# Fitting a nanobody to ATP synthase subunit delta

The target is ATP synthase subunit delta from Lentisphaera, or possibly one domain of it.

Target sequence: MLTSKAAKRYAKAFFSLAQDKGKLDEVRADFNALAELAAQSEELTTFLSSPLVAQDKRLELLKSLFEGKIGATAMSFVTFLNQKDRTPVLAEVCEYFEVFCNEAANVQLVTITSAQELSETQVKAIEVKLEAKLNKTIKASTELDASLLGGFKIAIGDQVIDHSITAQLNSLKQSIVNA

The binder is a 126-residue nanobody, numbered sequentially along its chain rather than by an antibody scheme.

Starting sequence: QVQLQESGGGLVQAGGSLRLSCAASGGTSSLRALAWFRQAPGKAREFAAGIRRSDGSTDYEDSVKGRFTISRDNAKNTMYLQMNSLKPEDTAVYYCAASVGVLLGAEYWSGFKTYWGKGTQVTVSS

Co-folded model of the target and the binder:
Amino acid sequence: MLTSKAAKRYAKAFFSLAQDKGKLDEVRADFNALAELAAQSEELTTFLSSPLVAQDKRLELLKSLFEGKIGATAMSFVTFLNQKDRTPVLAEVCEYFEVFCNEAANVQLVTITSAQELSETQVKAIEVKLEAKLNKTIKASTELDASLLGGFKIAIGDQVIDHSITAQLNSLKQSIVNA
Amino acid sequence: QVQLQESGGGLVQAGGSLRLSCAASGGTSSLRALAWFRQAPGKAREFAAGIRRSDGSTDYEDSVKGRFTISRDNAKNTMYLQMNSLKPEDTAVYYCAASVGVLLGAEYWSGFKTYWGKGTQVTVSS
Repeated sequence: MLTSKAAKRYAKAFFSLAQDKGKLDEVRADFNALAELAAQSEELTTFLSSPLVAQDKRLELLKSLFEGKIGATAMSFVTFLNQKDRTPVLAEVCEYFEVFCNEAANVQLVTITSAQELSETQVKAIEVKLEAKLNKTIKASTELDASLLGGFKIAIGDQVIDHSITAQLNSLKQSIVNA
Repeated sequence: QVQLQESGGGLVQAGGSLRLSCAASGGTSSLRALAWFRQAPGKAREFAAGIRRSDGSTDYEDSVKGRFTISRDNAKNTMYLQMNSLKPEDTAVYYCAASVGVLLGAEYWSGFKTYWGKGTQVTVSS
């Protein structure tokens, strides 16, 4: 996708600029908030993508929504995307920015799905074992799926570690998931 | 609680077609990207196809491009995978996945919270 390649390039440039200015954490927080708002509002997403809204009118609304609520650096990035008529990819840019931040911090996000709610101690034990195996900082989120017969599943990127009876023969992955 | 349920798997002859469905329920408003992954016997689970809910943009793994078509119906919270010209190497458990992020590339799915279905078996006989 030509648009997706452009979004990644904008995000990389914004990441580099924010890093050079010592503003990574500030922009990261602002971009996460923008991505979350876009996720919750189909109206905003439709507006950002509409060819019927003039660039200057679109900027007026963006300023009304965000100026004074996000930092000046993040606002300048949004303004730049508007100037280039790239507001349709704003959420993609924000999410690529988060990915680049995680890569720089050596963080791996995982999702743990279990039949019953895991305690904080159980989640931490899984995180510690995964950190040792992957040589990365692990941030886990949890969810329930009562239809699991037993054990749990761990999603890591495009891979899933399945701690079911059929997966028990994967001895290394069993030692990771039995935390 | 987001829950994903696959259906439509089965046994089919090489050259045949199947259509998989994935129904999403429970808190689905946060879901922005949907995908099918597959896991052949003895192999790691691999990305096959993804679609963005908002604009219908798609991404495909090279081995299925041109043969598989992913689509979605946002009103029904359902995703589909039309699989044509099936080959024995397409034999796998196919998993529905949903992400709170909008990025479609397989390498970015670990960067965001992801939900998984239980899988449906597809077997392609020669």

The site includes a target helical stretch from A91 to E103, where glutamates mix with nonpolar and aromatic side chains, along with nearby helices, strands and the loop at G157 and D158.

Every structure and effect on binding here comes from computation, not from an experiment. Each trial edits the best design so far, called the incumbent. The first incumbent is the starting nanobody, which cannot be placed reliably on the target.

## Trial 1

Is the binder with V102L, in CDR3, expected to be weaker or stronger?

Prediction: Stronger. A pose emerges in which L102 rests against the target's A91, E92 and E95 and makes a backbone hydrogen bond to E95. Leucine reaches farther than valine, which plausibly lets it cover alanine and the carbon stems of the glutamates. This variant becomes the incumbent.

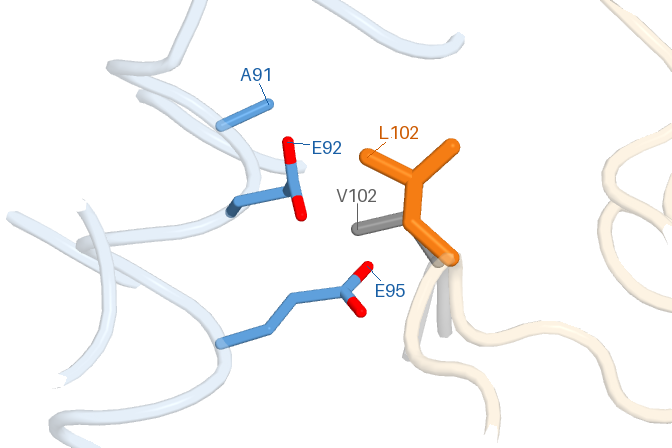
V102L beside target A91, E92 and E95, with the old side chain gray, the new one orange and target residues blue. Dashes in these pictures mark polar contacts in a single prediction; some don't hold up in repeat predictions, and the text doesn't count them.

## Trial 2

Do the CDR3 edits L102Q, L103I and T114I improve predicted recognition of the target?

Prediction: No, recognition worsens greatly. The incumbent's L102 and L103 together cover target A91, E92, E95 and Y96, while T114 only grazes the surface. The variant has no reliable pose. Added polarity at 102 or altered branching at 103 could spoil the fit, but the edits cannot be judged separately.

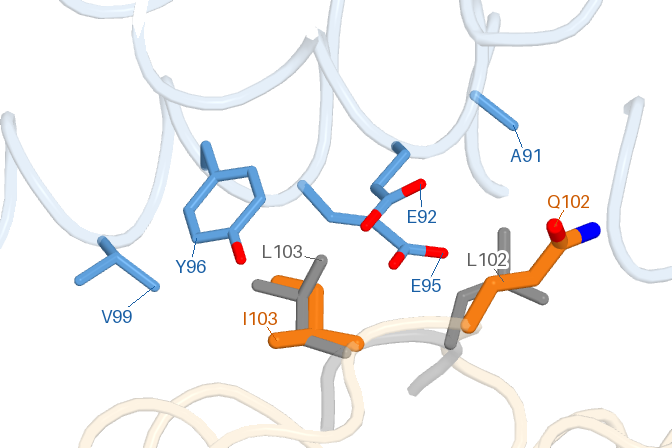
L102Q and L103I near target A91, E92, E95, Y96 and V99.

## Trial 3

Does the CDR3 variant S110E, G111F, F112M retain less predicted affinity than the incumbent?

Prediction: Yes, far less. Before the edits, F112 lies against target E95 and V99, and the small S110 and G111 brush target L109. Afterward, the pose is uncertain. Losing the ring, crowding the small positions or adding a negative charge could each contribute.

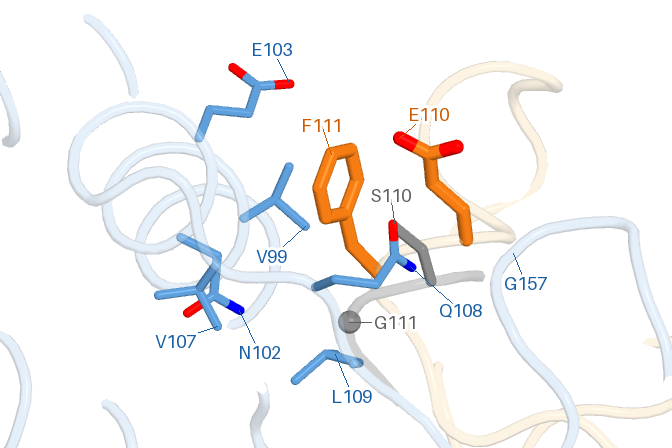
G111F and S110E near target V99, N102, L109 and G157.

## Trial 4

Is the binder with A106V, S110T and G111D, all in CDR3, expected to be weaker or stronger?

Prediction: Much weaker. The original residues touch the target only lightly, at D158, G157 and L109 among others, yet the variant loses its defined pose. These faint contacts do not explain the drop. Replacing glycine may restrict the loop's shape, though that is untested alone.

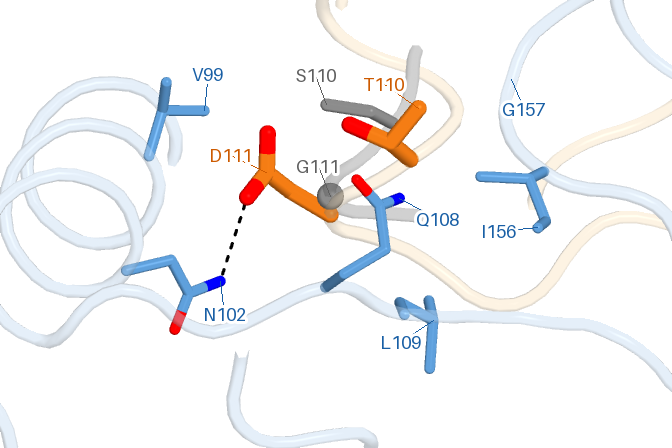
S110T and G111D near target N102, Q108, L109 and G157.

## Trial 5

Do S30R in CDR1, D59R in CDR2 and G105D in CDR3 improve predicted recognition?

Prediction: Yes, recognition improves greatly. G105 had no lasting contact, whereas D105 hydrogen-bonds to target Y96 and packs against it. Neither arginine holds a contact in this model, and position 59 gives up a light touch on target M1. Elsewhere, binder E107 gains a salt bridge to target K8, S110 settles against target G157, and F112 reaches target E98.

Aspartate suits a tyrosine hydroxyl, and arginines may suit an acidic surface, but the credit belongs to the set. All three edits enter the incumbent.

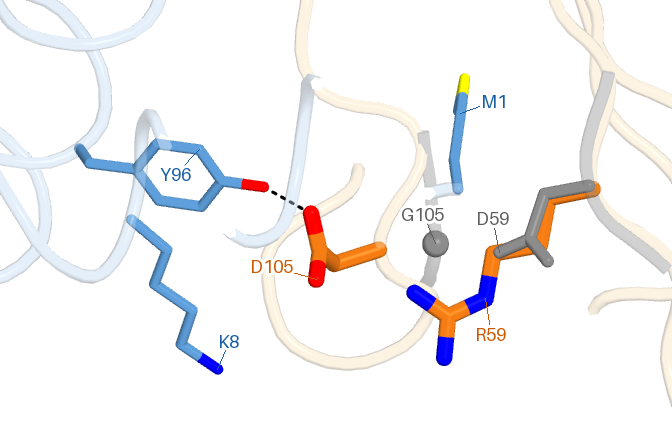
G105D and D59R with target M1, K8 and Y96.

## Trial 6

Does the variant with R32K in CDR1 and F112G in CDR3 retain less predicted affinity?

Prediction: Yes, far less. K32 meets target A39 just as arginine does. G112, however, trades the ring's packing on target E95, E98 and V99 for a backbone hydrogen bond to target T111. Binder Q1, F37 and Y108 also lose packing contacts. The missing ring is the likelier cause, although this pair cannot establish that.

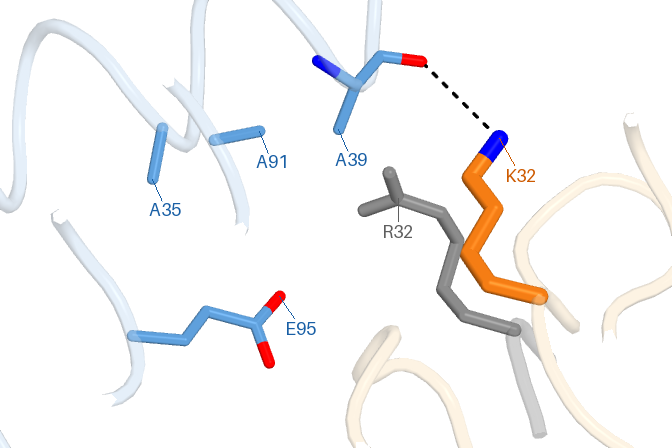
R32K with target A35, A39, A91 and E95.

## Trial 7

Is the binder with W109F and S110T, both in CDR3, expected to be weaker or stronger?

Prediction: Stronger. Neither aromatic at 109 keeps a contact with the target. T110 extends serine's packing on target G157 to D158, and binder L103 now reaches target V99. Threonine's extra methyl may fill space beside the target loop, while the smaller ring could help CDR3 settle. Both edits are carried forward, with their shares unresolved.

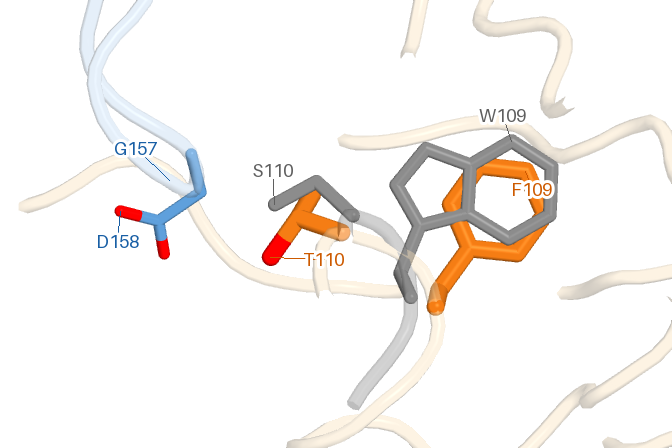
S110T and W109F with target G157 and D158.

## Trial 8

Does F112Y in CDR3 improve predicted recognition of the target?

Prediction: No, recognition worsens sharply. Tyrosine still packs on target E95 and adds a hydrogen bond to its backbone, but loses phenylalanine's packing on E98 and V99. Binder L103 also leaves V99. The hydroxyl seems to displace the ring, so a new hydrogen bond need not repay lost packing.

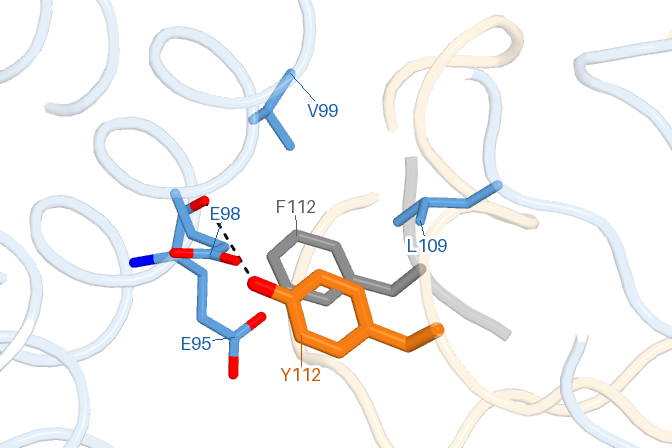
F112Y with target E95, E98, V99 and L109.

## Trial 9

Does the variant with R32S in CDR1 and G111Y and T114K in CDR3 retain less predicted affinity?

Prediction: Yes, much less. The incumbent's R32 packs on target A39 and forms a salt bridge with target E95; serine merely brushes A39. Y111 turns glycine's faint touches into packing on target V99, N102 and L109, while position 114 stays peripheral. Binder L103, E107 and Y108 lose contacts with target V99, K8 and E103, respectively. The bulky ring may displace its neighbors, but the lost arginine could matter as much.

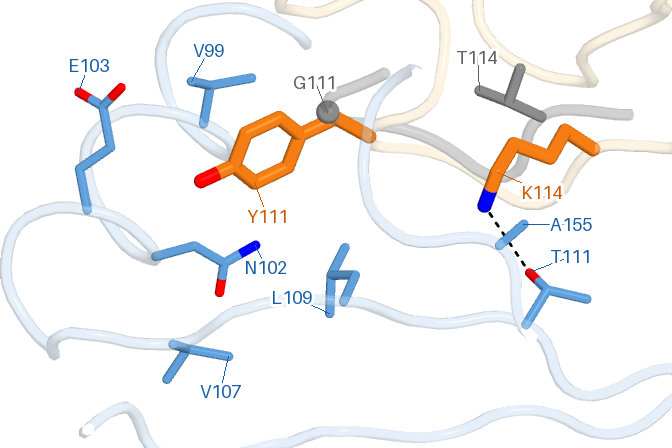
G111Y and T114K near target V99, N102, L109 and T111.

## Trial 10

Is the binder with D105N in CDR3 expected to be weaker or stronger?

Prediction: Much weaker. Asparagine keeps the hydrogen bond to target Y96 but no longer packs against it. Binder E107 loses its salt bridge to target K8, Y108 its hydrogen bond to target E103, and L103 its packing on target V99. Because the side chains are similar in size, the carboxylate itself appears to help hold this stretch in place.

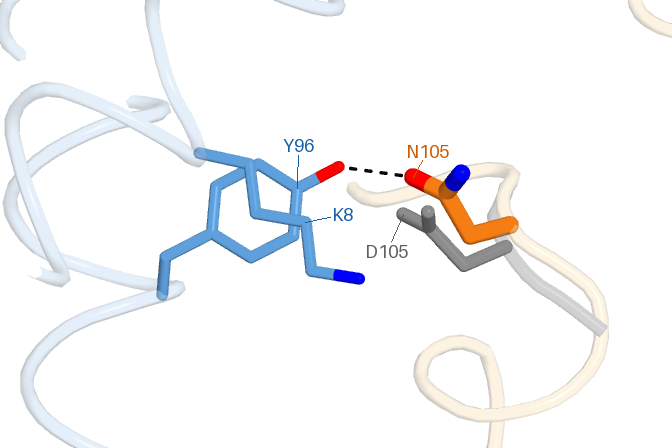
D105N with target K8 and Y96.

## Trial 11

Does F112E in CDR3 improve predicted recognition?

Prediction: No, recognition is far worse. Glutamate finds no stable contact where phenylalanine covered target E95, E98 and V99, and binder F37, L103 and E107 lose contacts too. The edit removes a nonpolar ring and introduces a negative charge near acidic residues, both plausible penalties.

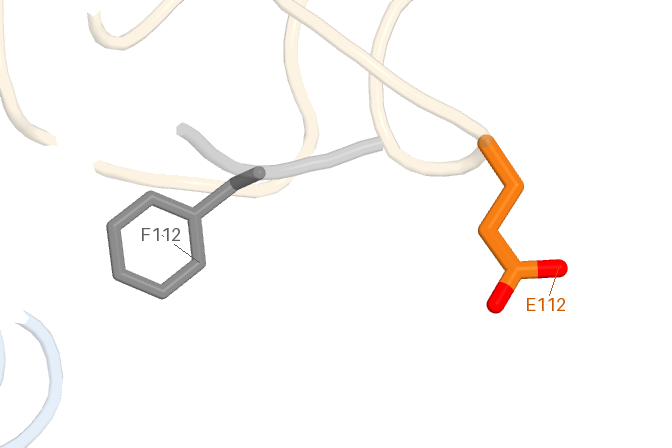
F112E with the old binder laid onto the new pose and no target residue close enough to draw.

## Trial 12

Does the variant with R32Y in CDR1 and L102R in CDR3 retain less predicted affinity?

Prediction: Yes, it retains less. Y32 keeps the packing on target A39 and hydrogen-bonds to its backbone, but gives up the salt bridge to target E95. R102 supplies that bridge while preserving leucine's contacts with target A91 and E95. Binder R52 gains a hydrogen bond to target S4, and T110 slips off target D158. The exchange looks roughly even, so the contacts do not clearly explain the decline.

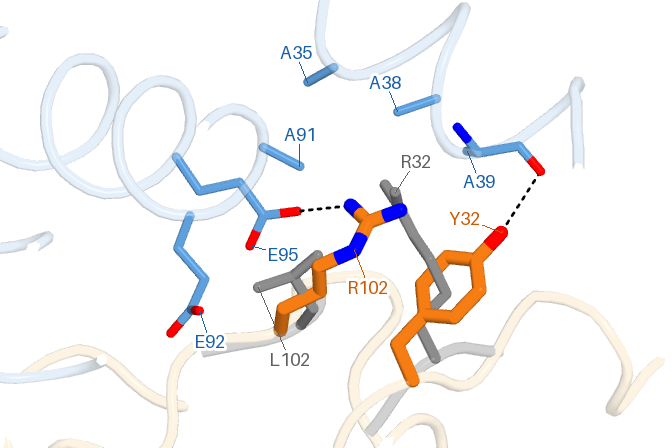
L102R and R32Y with target A39, A91, E92 and E95.

## Trial 13

Is the binder with E107D in CDR3 expected to be weaker or stronger?

Prediction: Much weaker. Glutamate pairs with target K8, whereas aspartate holds no lasting contact. Binder L103 and T110 also lose their packing on target V99 and D158. The charge is unchanged, so the likely problem is reach: aspartate is one methylene shorter.

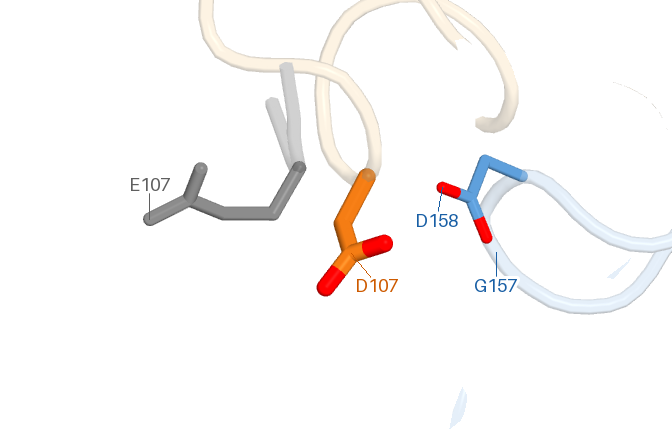
E107D with target G157 and D158, the old binder laid onto the new pose.

## Trial 14

Does F112G alone, in CDR3, improve predicted recognition?

Prediction: No, recognition worsens greatly. The packing on target E95, E98 and V99 gives way to glancing contact with target L109 and T111. Binder L103, E107 and T110 lose contacts as well. Removing the ring is enough for a large decline without R32K, suggesting that it supports the surrounding loop.

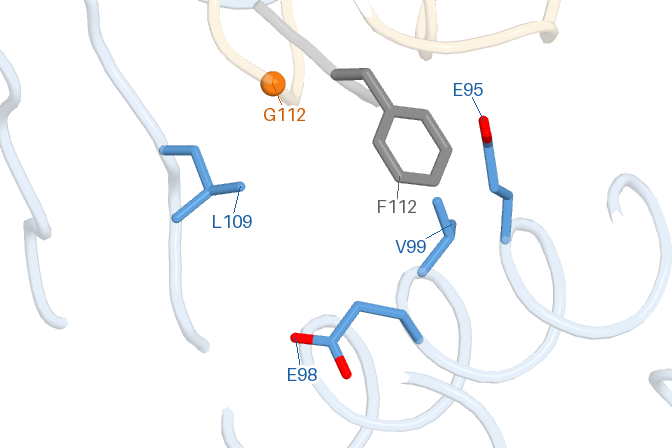
F112G with target E95, E98, V99 and L109.

## Trial 15

Does the CDR3 variant F112L, T114S retain less predicted affinity?

Prediction: Yes, far less. Leucine abandons phenylalanine's patch and only skims target L109, while serine loses threonine's faint touch on target T111. Binder F37, L103 and Y108 also shed contacts. Hydrophobicity alone seems insufficient at 112, though T114S may contribute.

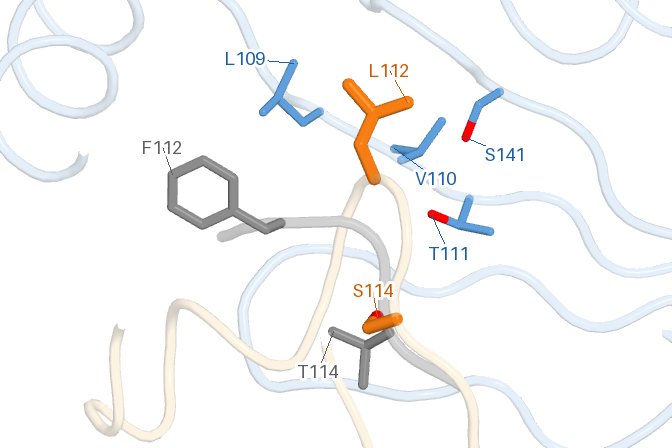
F112L and T114S near target L109, V110, T111 and S141, the old binder laid onto the new pose.

## Trial 16

Is the binder with R32H in CDR1 and L102K in CDR3 expected to be weaker or stronger?

Prediction: Much weaker. R32 and L102 both engage target E95 in the incumbent, and the variant cannot be placed with confidence. Histidine is shorter than arginine and mostly uncharged, while lysine lacks leucine's branched nonpolar tip. Either change could disrupt the fit.

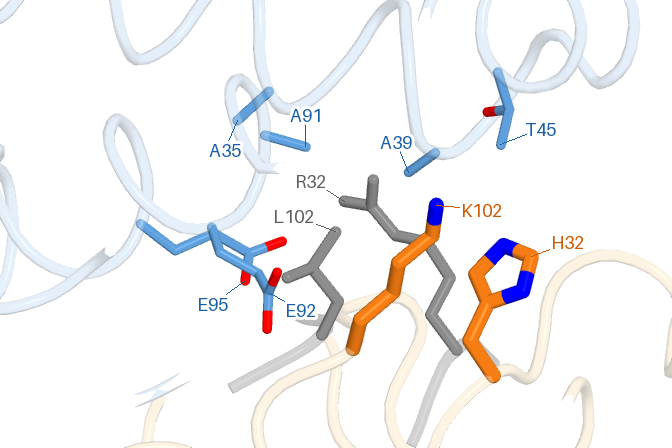
L102K and R32H near target A39, A91, E92 and E95.

## Trial 17

Does T110V in CDR3 improve predicted recognition?

Prediction: No; recognition is essentially unaffected. Valine sits against target G157 and D158 just as threonine does. Their shapes are nearly alike, suggesting that this position uses a small branched side chain and has little need for the hydroxyl. The incumbent keeps T110.

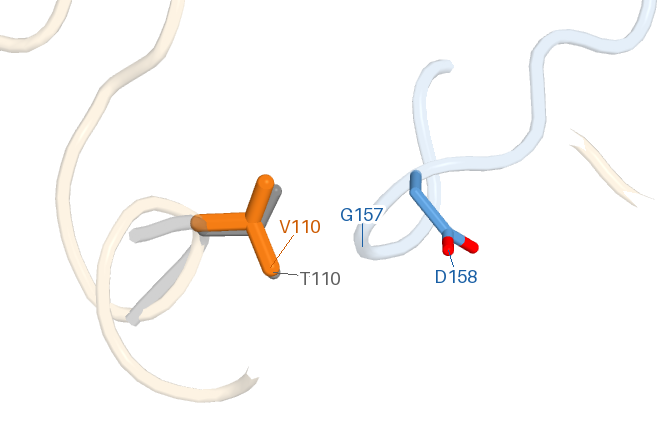
T110V with target G157 and D158.

## Trial 18

Does the CDR3 variant F112A retain less predicted affinity?

Prediction: Yes, far less. No dependable pose remains. A methyl group presumably cannot span target E95, E98 and V99 as the ring does, consistent with the glycine result.

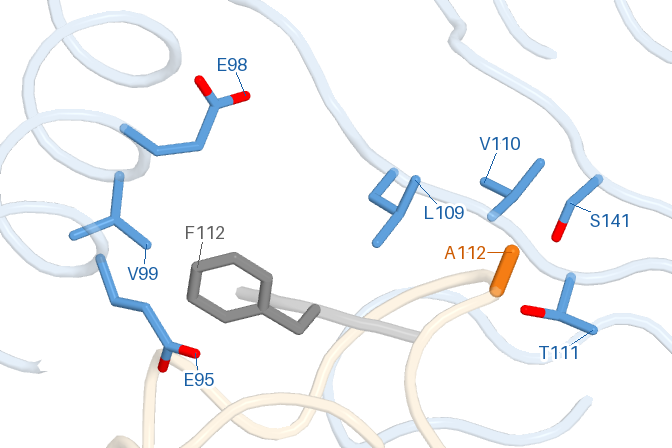
F112A near target E95, E98, V99 and L109, the variant laid onto the earlier design's pose.

## What the target wants

The best design comes from trial 7 and carries S30R, D59R, V102L, G105D, W109F and S110T. It has a confidently modelled interface and is predicted to bind far better than the start.

Final sequence: QVQLQESGGGLVQAGGSLRLSCAASGGTSRLRALAWFRQAPGKAREFAAGIRRSDGSTRYEDSVKGRFTISRDNAKNTMYLQMNSLKPEDTAVYYCAASVGLLLDAEYFTGFKTYWGKGTQVTVSS

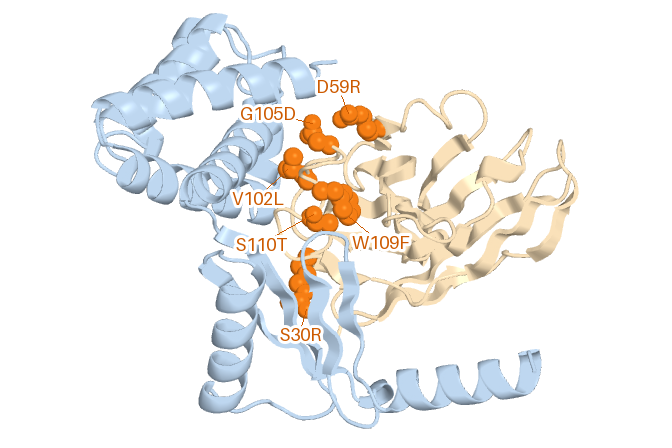
The final complex, with the target pale blue, the binder pale orange and side chains that differ from the start as orange spheres.

The predictions favor a CDR3 that covers the target helix with well-fitted nonpolar side chains: leucine at 102 against A91 and E95, and phenylalanine at 112 against E95, E98 and V99. Binder L103 and Y108 extend this cover across target Y96 and V99, though neither is tested alone.

Around that core, they favor aspartate at binder position 105 for target Y96, glutamate at 107 for target K8, and threonine or valine at 110 for target G157 and D158. In the final model, binder R32 and R52 pair with target E95 and E92, while R30 and K113 pair with target E143. Framework residues F37, R45 and W116 cover target D158 and V160.

The predictions argue against replacing F112, neutralizing D105 or shortening E107, even conservatively. Changes to R32 and G111 also fare poorly, although only in combinations. Above all, they favor preserving this packing and these charge pairs over trading them for a new hydrogen bond or a bulkier side chain.